Target, the DUF1488 domain-containing protein from Bosea: MRLAMAFVFDAHTAPDLANWRQGVRFCMVDGTRRATCLIGTSTLRELGPDELESDKQCLAQFYLHCGVIASAAARLLGAGVSEGNSIVQVMLANLL
Starting binder, a nanobody numbered straight along the chain: EVQLVESGGGLVQAGGSLRLSCVASGITSSRRAAAWYRQPPGNERDWVATIFRGGPYSADSVKGRFTVSRDNAKNTLYLQMNSLEPEDTATYYCWDFRKRIWGQGTLVTVSS

Computed backbone of the complex, before any changes:
Amino acid sequence: MRLAMAFVFDAHTAPDLANWRQGVRFCMVDGTRRATCLIGTSTLRELGPDELESDKQCLAQFYLHCGVIASAAARLLGAGVSEGNSIVQVMLANLL
Amino acid sequence: EVQLVESGGGLVQAGGSLRLSCVASGITSSRRAAAWYRQPPGNERDWVATIFRGGPYSADSVKGRFTVSRDNAKNTLYLQMNSLEPEDTATYYCWDFRKRIWGQGTLVTVSS
Repeated sequence: MRLAMAFVFDAHTAPDLANWRQGVRFCMVDGTRRATCLIGTSTLRELGPDELESDKQCLAQFYLHCGVIASAAARLLGAGVSEGNSIVQVMLANLL
Repeated sequence: EVQLVESGGGLVQAGGSLRLSCVASGITSSRRAAAWYRQPPGNERDWVATIFRGGPYSADSVKGRFTVSRDNAKNTLYLQMNSLEPEDTATYYCWDFRKRIWGQGTLVTVSS
């Protein structure tokens, strides 16, 4: 039986900071496919009251909201947004 | 000018329940991205729960016990707190994403 192949957050691949702290890159997987996603620092900052001035603060903010970020990424990937060769960006509108 | 007013805090025994309210006054719209935070005595403010268009979600420490909801007609955000534990003792604040403002807080004390 084939279950619905939804992308989920890949906990085995550590998220990292994109160049110039433009955002957090993270991986989504659906068994055999992998997708690279990005959530920008400005979007992460909107998720809470704090300024994000260090790599540690940016990653902490990502992990705090990882569930909703991953859900938005999964919806984008399920809608056919860029399968494989480009980075899928999670924007604030995708979370609201 | 928008203001946020929390209420519903108080003293409750462990295992009990409380419902917090956060009423937004002034000119508001149907945008409803808002969050609850809490500040335990002597500690930093911690995130508790958020409600977005896609629904509510909460911190692992309160998942299953706390539920955030809202009533757009009343411009009110709620936090239903069940199975309260002494570690839930804190001042609870609501926070509005769009205006980026805090309420004044409401104190919850959970005794053992």
Every structure, contact and outcome on this page came out of a model; none of it was measured in an experiment.

The first round tested a single mutation in the second CDR loop, Y57M. The binder with Y57M was predicted to bind the target less avidly than the parent sequence, which at this point was the starting binder. The model could not place either version reliably, so there were no contacts to explain the drop. Methionine is greasy and flexible but has neither the aromatic ring nor the hydroxyl of tyrosine, and losing one or both may have mattered. Y57 stayed.

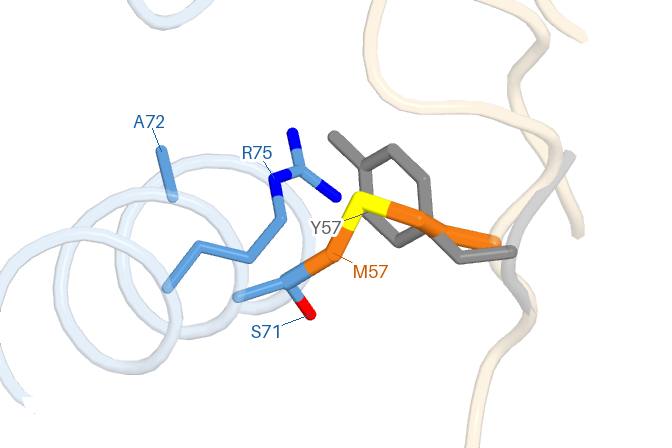
Y57M, with the old side chain in gray, the new one in orange and the target's S71, A72 and R75 in blue; the old binder is laid onto the new pose. Here and below, any dashes link polar atoms that lie close in one sampled model; the text counts only contacts that most of the models share.

The next round took S58Y + F97V, one mutation in the second CDR loop and one in the third. It was the double variant whose binding was assessed here, and that binding was predicted to be stronger than the parent's. The starting binder had no dependable pose, so the old contacts of S58 and F97 are unknown. In the new model V97 lightly touched the target's E46 and L96, while Y58 held no lasting contact. A small greasy valine plausibly suits a spot beside a leucine, but the two mutations were not tested apart. Both were carried forward into the parent sequence.

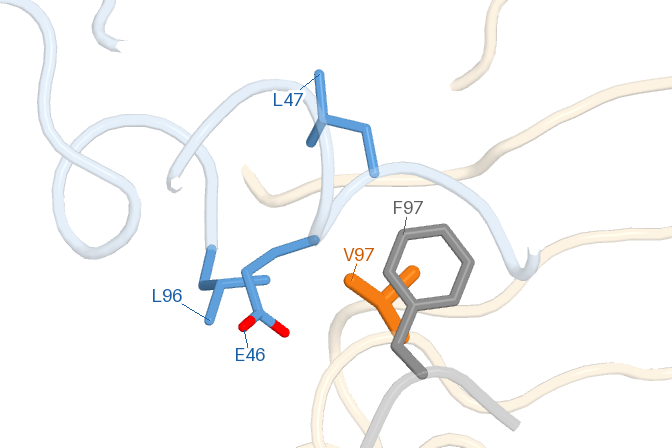
F97V, with the target's E46, L47 and L96 drawn.

R98T changed the third CDR loop. It appeared, in the prediction, to impair binding to the target badly. In the parent sequence R98 lay against the target's L96, a leucine in a loop; with T98 the model no longer settled on a reliable pose. Threonine is much shorter than arginine and carries no charge, so it probably could not replace the contact made by the longer side chain. R98 was kept.

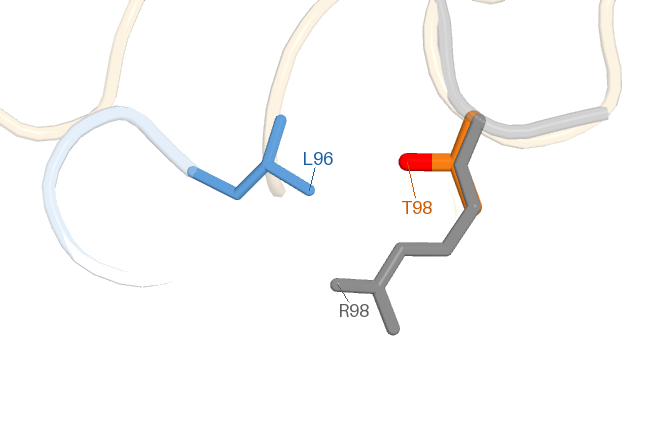
R98T laid onto the earlier design's pose, with the target's L96 drawn.

T50I, at the start of the second CDR loop. Predicted call: worse. T50 had made only a slight contact with the target's H65, a helix residue, and the variant had no pose to trust. Isoleucine is somewhat bulkier than threonine, and a likely reading is that there was little room to spare here. With so light a contact to begin with, that remains a tentative explanation. The parent sequence kept T50.

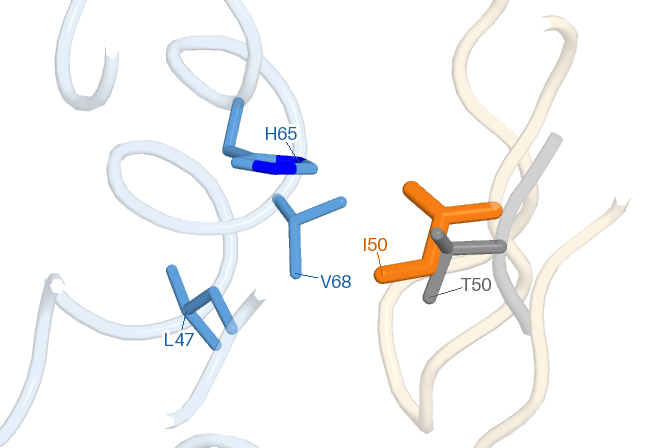
T50I, with the target's L47, H65 and V68 drawn.

F52E + R53K + R100K came next, two mutations in the second CDR loop and one in the third. The binder with all three was expected to bind the target far less avidly than the parent sequence. F52 had been lying against the target's L47, V68, L95 and L96. R53 had touched L96 and hydrogen-bonded to its backbone. R100 had formed a salt bridge with E46 and hydrogen bonds to the backbone of E46, G48 and P49. None of this could be confirmed in the variant, whose pose was unreliable. Putting a negative charge among four greasy residues was probably costly, though the round could not separate the three changes. All were dropped.

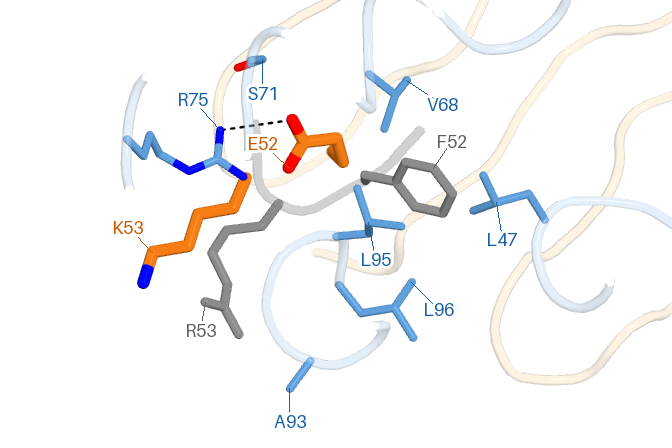
F52E and R53K, with the target's L47, V68, S71, R75, A93, L95 and L96 drawn.

Position 50 was then tried again with T50Y. It was the T50Y variant whose binding was assessed, and that binding was predicted to be much weaker than the parent's. T50's slight contact with the target's H65 gave way to a model with no dependable placement. Tyrosine keeps a hydroxyl but is far larger than threonine. Since the smaller increase in T50I was also predicted to hurt, crowding is a reasonable inference for both. T50 stayed again.

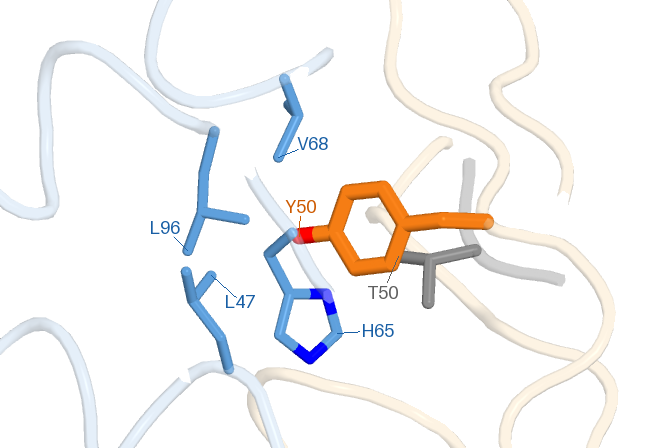
T50Y, with the target's L47, H65, V68 and L96 drawn.

F52W + V97Y + R100Q changed one residue in the second CDR loop and two in the third. Together they appeared, by the model's reckoning, to impair binding to the target severely. The parent's F52 sat on L47, V68, L95 and L96 of the target, V97 brushed E46 and L96, and R100 paired with E46 while hydrogen-bonding to the backbone of E46, G48 and P49. The variant's pose was too uncertain to show what replaced them. Glutamine is polar but uncharged, so it could not have kept the salt bridge, which may be part of the loss. The two larger aromatic side chains may have contributed too. The parent sequence was unchanged.

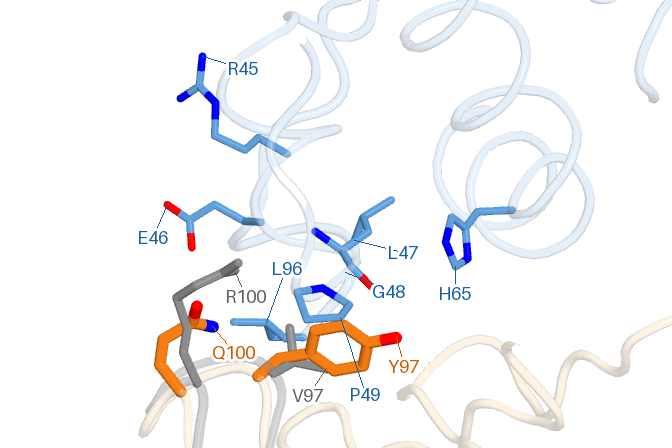
R100Q and V97Y laid onto the earlier design's pose, with the target's R45, E46, L47, G48, P49, H65 and L96 drawn.

F52G tested position 52 by itself. Predicted call: much worse. The phenylalanine had covered the target's L47, V68, L95 and L96, a greasy patch formed by three helix residues and one loop residue. Glycine has no side chain with which to cover anything, and the model lost its confident pose. As a lone mutation, this was direct evidence within the predictions that the binder relied on a side chain at position 52. F52 was retained.

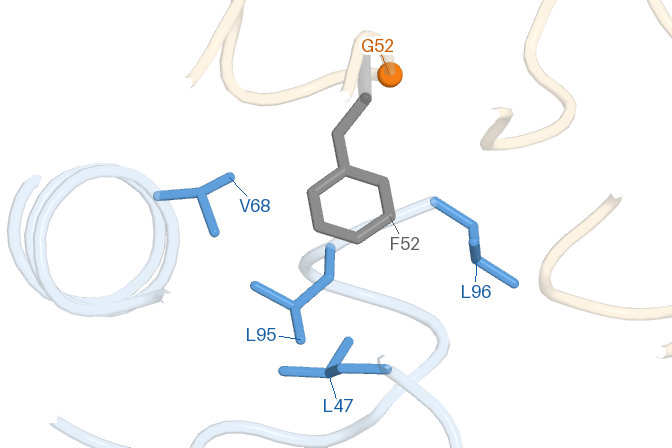
F52G laid onto the earlier design's pose, with the target's L47, V68, L95 and L96 drawn.

A33L enlarged a small residue in the first CDR loop. The binder with A33L was predicted to bind the target less avidly than the parent sequence. A33 had only grazed the target's L96, and the variant gave no trustworthy pose. On greasiness alone, leucine against leucine looks favorable, so the likelier problem was its extra bulk. The contacts do not settle the point. A33 remained.

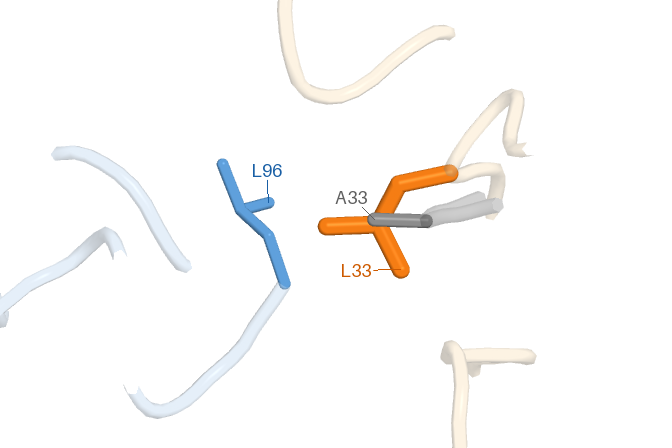
A33L, with the target's L96 drawn.

R98I went back to the third CDR loop. It was the R98I variant whose binding was assessed here, and that binding was predicted to be far weaker than the parent's. R98 had rested on the target's L96, and the model could not place I98 with any assurance. Isoleucine is greasy, yet it did no better than threonine had at this position. Both are shorter than arginine and uncharged, so the reach or charge of the arginine was probably useful in this parent sequence, which kept R98.

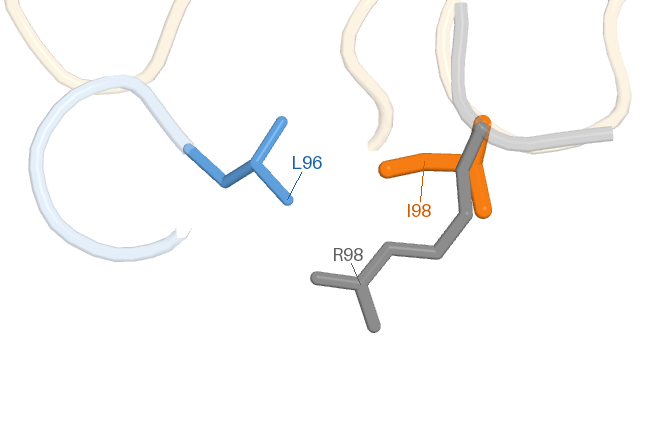
R98I, with the target's L96 drawn.

F52Y + R98F + R100S combined one mutation in the second CDR loop with two in the third. The trio appeared to impair binding to the target heavily, according to the prediction. At stake were F52's contacts with L47, V68, L95 and L96, R98's contact with L96, and R100's salt bridge with E46 plus its hydrogen bonds to the backbone of E46, G48 and P49. No reliable pose remained. Serine is short and uncharged and could not have preserved the salt bridge, a likely part of the damage, but the round did not isolate any of the three. None was carried forward.

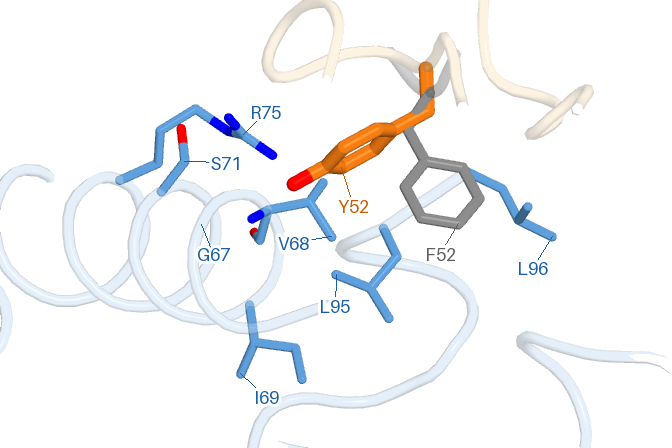
F52Y laid onto the earlier design's pose, with the target's G67, V68, I69, S71, R75, L95 and L96 drawn.

W95V, in the third CDR loop. Predicted call: worse, by a wide margin. W95 had spread over the target's L47, G48 and P49, where a helix residue is followed by two loop residues. With valine there, the model had no firm pose. Valine is greasy but much smaller and not aromatic, so it probably could not cover the same surface. W95 was kept.

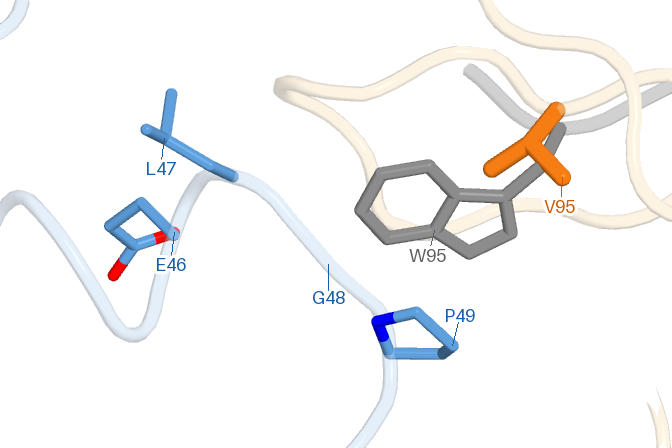
W95V laid onto the earlier design's pose, with the target's E46, L47, G48 and P49 drawn.

R53P + K99L + R100K changed one residue in the second CDR loop and two in the third. The binder with all three was predicted to bind the target far more avidly than the parent sequence. P53 kept the contact with the target's L96 but lost R53's hydrogen bond to that residue's backbone. K100 kept the salt bridge with E46 and the hydrogen bond to its backbone, but not those to G48 and P49. Position 99 had no steady contact before or after. Y57 shifted from H65 to G67, giving up a hydrogen bond. The count of bonds therefore does not explain the gain. One possibility is that a rigid proline suited this loop, but the credit belongs to the set. All three joined the parent sequence.

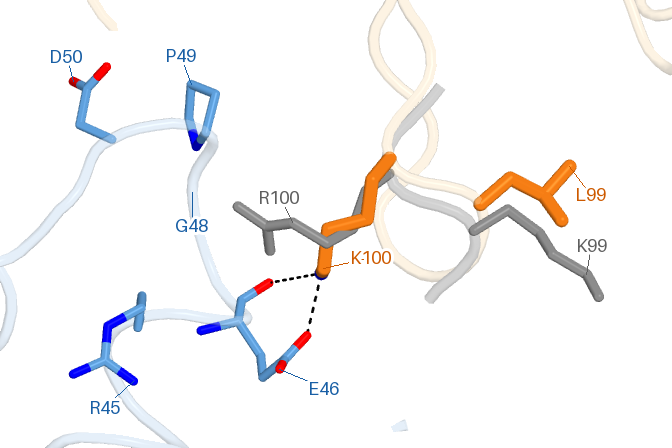
R100K and K99L, with the target's R45, E46, G48, P49 and D50 drawn.

G54S added a small side chain to the second CDR loop. It was the G54S variant whose binding was assessed, and that binding was predicted to be stronger than the parent's. G54 had no steady contact, whereas S54 lightly touched the target's V68 and R75, both on a helix. Elsewhere, the salt bridge between the binder's R45 and the target's D50 disappeared. Serine is small and polar, so it could plausibly reach this surface without crowding it. G54S was carried forward.

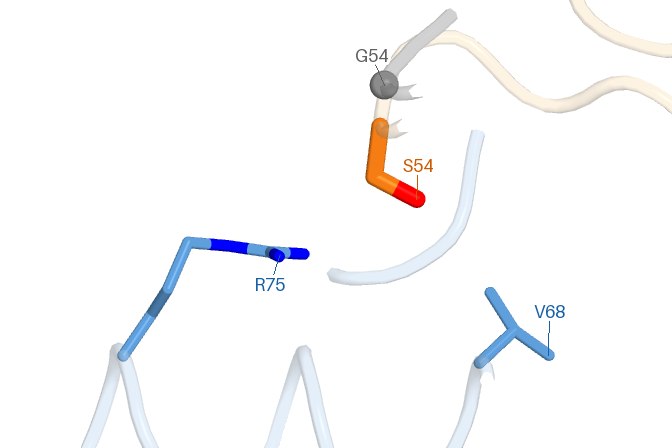
G54S, with the target's V68 and R75 drawn.

F52Q + W95F altered two large aromatic residues, in the second and third CDR loops. The pair appeared to impair binding to the target greatly, as predicted. In the parent sequence F52 now lay on the target's L47, V68 and L96, and W95 on L47, G48 and P49. The variant had no pose worth reading. Glutamine is polar and a poor match for a greasy patch, which probably hurt. Phenylalanine is smaller than tryptophan, but its own effect could not be separated. Both mutations were discarded.

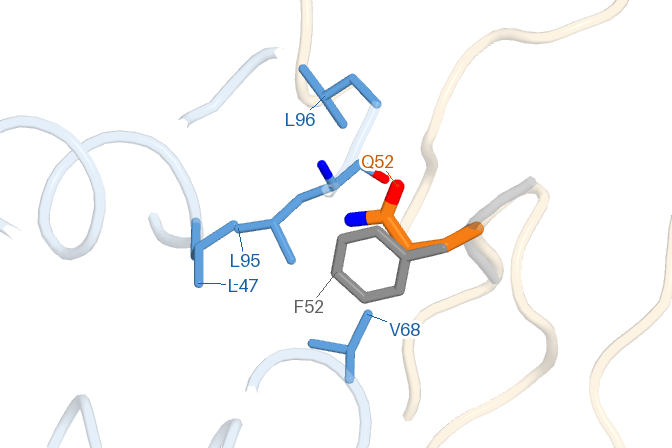
F52Q laid onto the earlier design's pose, with the target's L47, V68, L95 and L96 drawn.

F52Y, this time alone. Predicted call: no real difference. Y52 held the same contacts with the target's L47, V68 and L96 as F52 had, and K100 additionally lay against E46. Tyrosine keeps the aromatic ring and adds a hydroxyl, so the ring was probably what counted here. With nothing gained overall, the parent sequence kept F52.

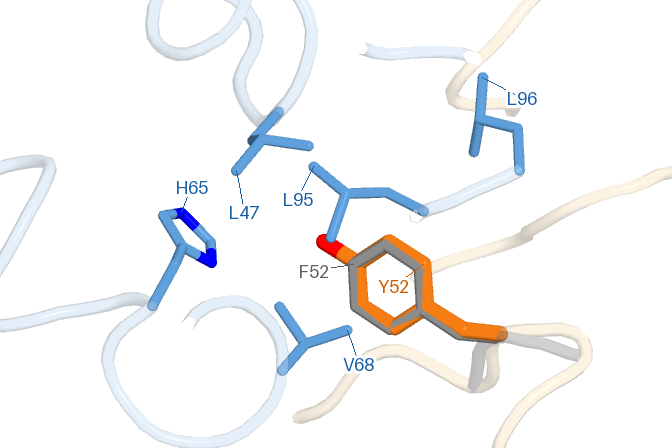
F52Y, with the target's L47, H65, V68, L95 and L96 drawn.

S29L + F52Y + R98T touched all three CDR loops. The binder with these mutations was predicted to bind the target about as avidly as the parent sequence. L29, like S29, made no steady contact. Y52 again covered L47, V68 and L96. T98 grazed L96, where R98 in this parent had no lasting contact, while V97 let go of L96. That small exchange fits a level result. R98T had looked very harmful earlier, when the arginine still rested on L96, so the value of that residue seems to depend on the rest of the loop. The parent sequence stood.

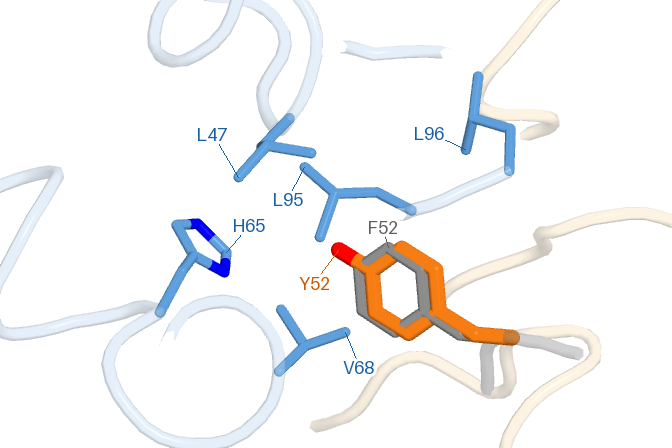
F52Y, with the target's L47, H65, V68, L95 and L96 drawn.

The best sequence by prediction was therefore the one carrying S58Y, F97V, R53P, K99L, R100K and G54S. It was ranked far above the starting binder, and its modelled interface had moderate confidence.
Best predicted binder: EVQLVESGGGLVQAGGSLRLSCVASGITSSRRAAAWYRQPPGNERDWVATIFPSGPYYADSVKGRFTVSRDNAKNTLYLQMNSLEPEDTATYYCWDVRLKIWGQGTLVTVSS

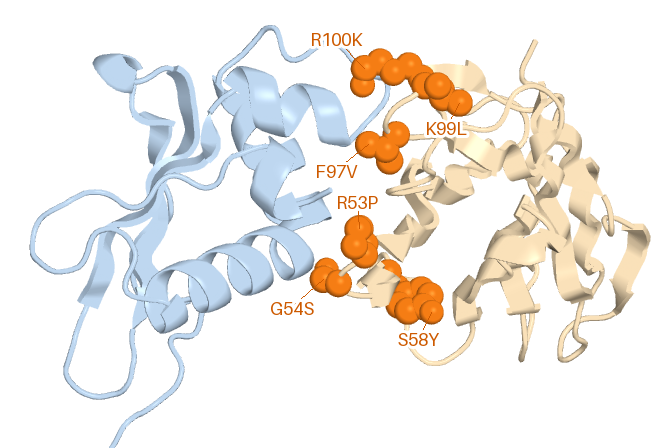
The whole final complex, with the target in pale blue, the binder in pale orange and the side chains that differ from the start as orange spheres.

The predictions favor a binder that covers this target's greasy surface with aromatic rings and anchors one edge with a positive charge. Position 52 needs a flat aromatic side chain over L47, V68 and L96. Phenylalanine and tyrosine were predicted to be equivalent there, while glycine alone was very harmful; glutamic acid, glutamine and tryptophan appeared only in losing combinations. Position 95 favors tryptophan over L47, G48 and P49. Valine was a poor substitute, and phenylalanine was never tested alone.

Position 100 favors a positive charge facing E46. Lysine kept the salt bridge in the best sequence, although it also appeared in one losing set. Uncharged glutamine and serine appeared only in losing sets. Around L96, proline at 53 and valine at 97 both make contact and came in with winning sets, but neither was proven by itself. Position 98 depends on context: arginine mattered early and looked replaceable later.

Small side chains look safest at the tighter spots. Threonine at 50 and alanine at 33 were both predicted to be better than the larger residues tried, and serine at 54 was a gain over glycine. Y57, which lies on G67 and V68 in the final model, is better left as tyrosine than changed to methionine. The things to avoid, as far as these predictions go, are a missing or polar side chain at 52, a shrunken one at 95, and added bulk at 33 or 50.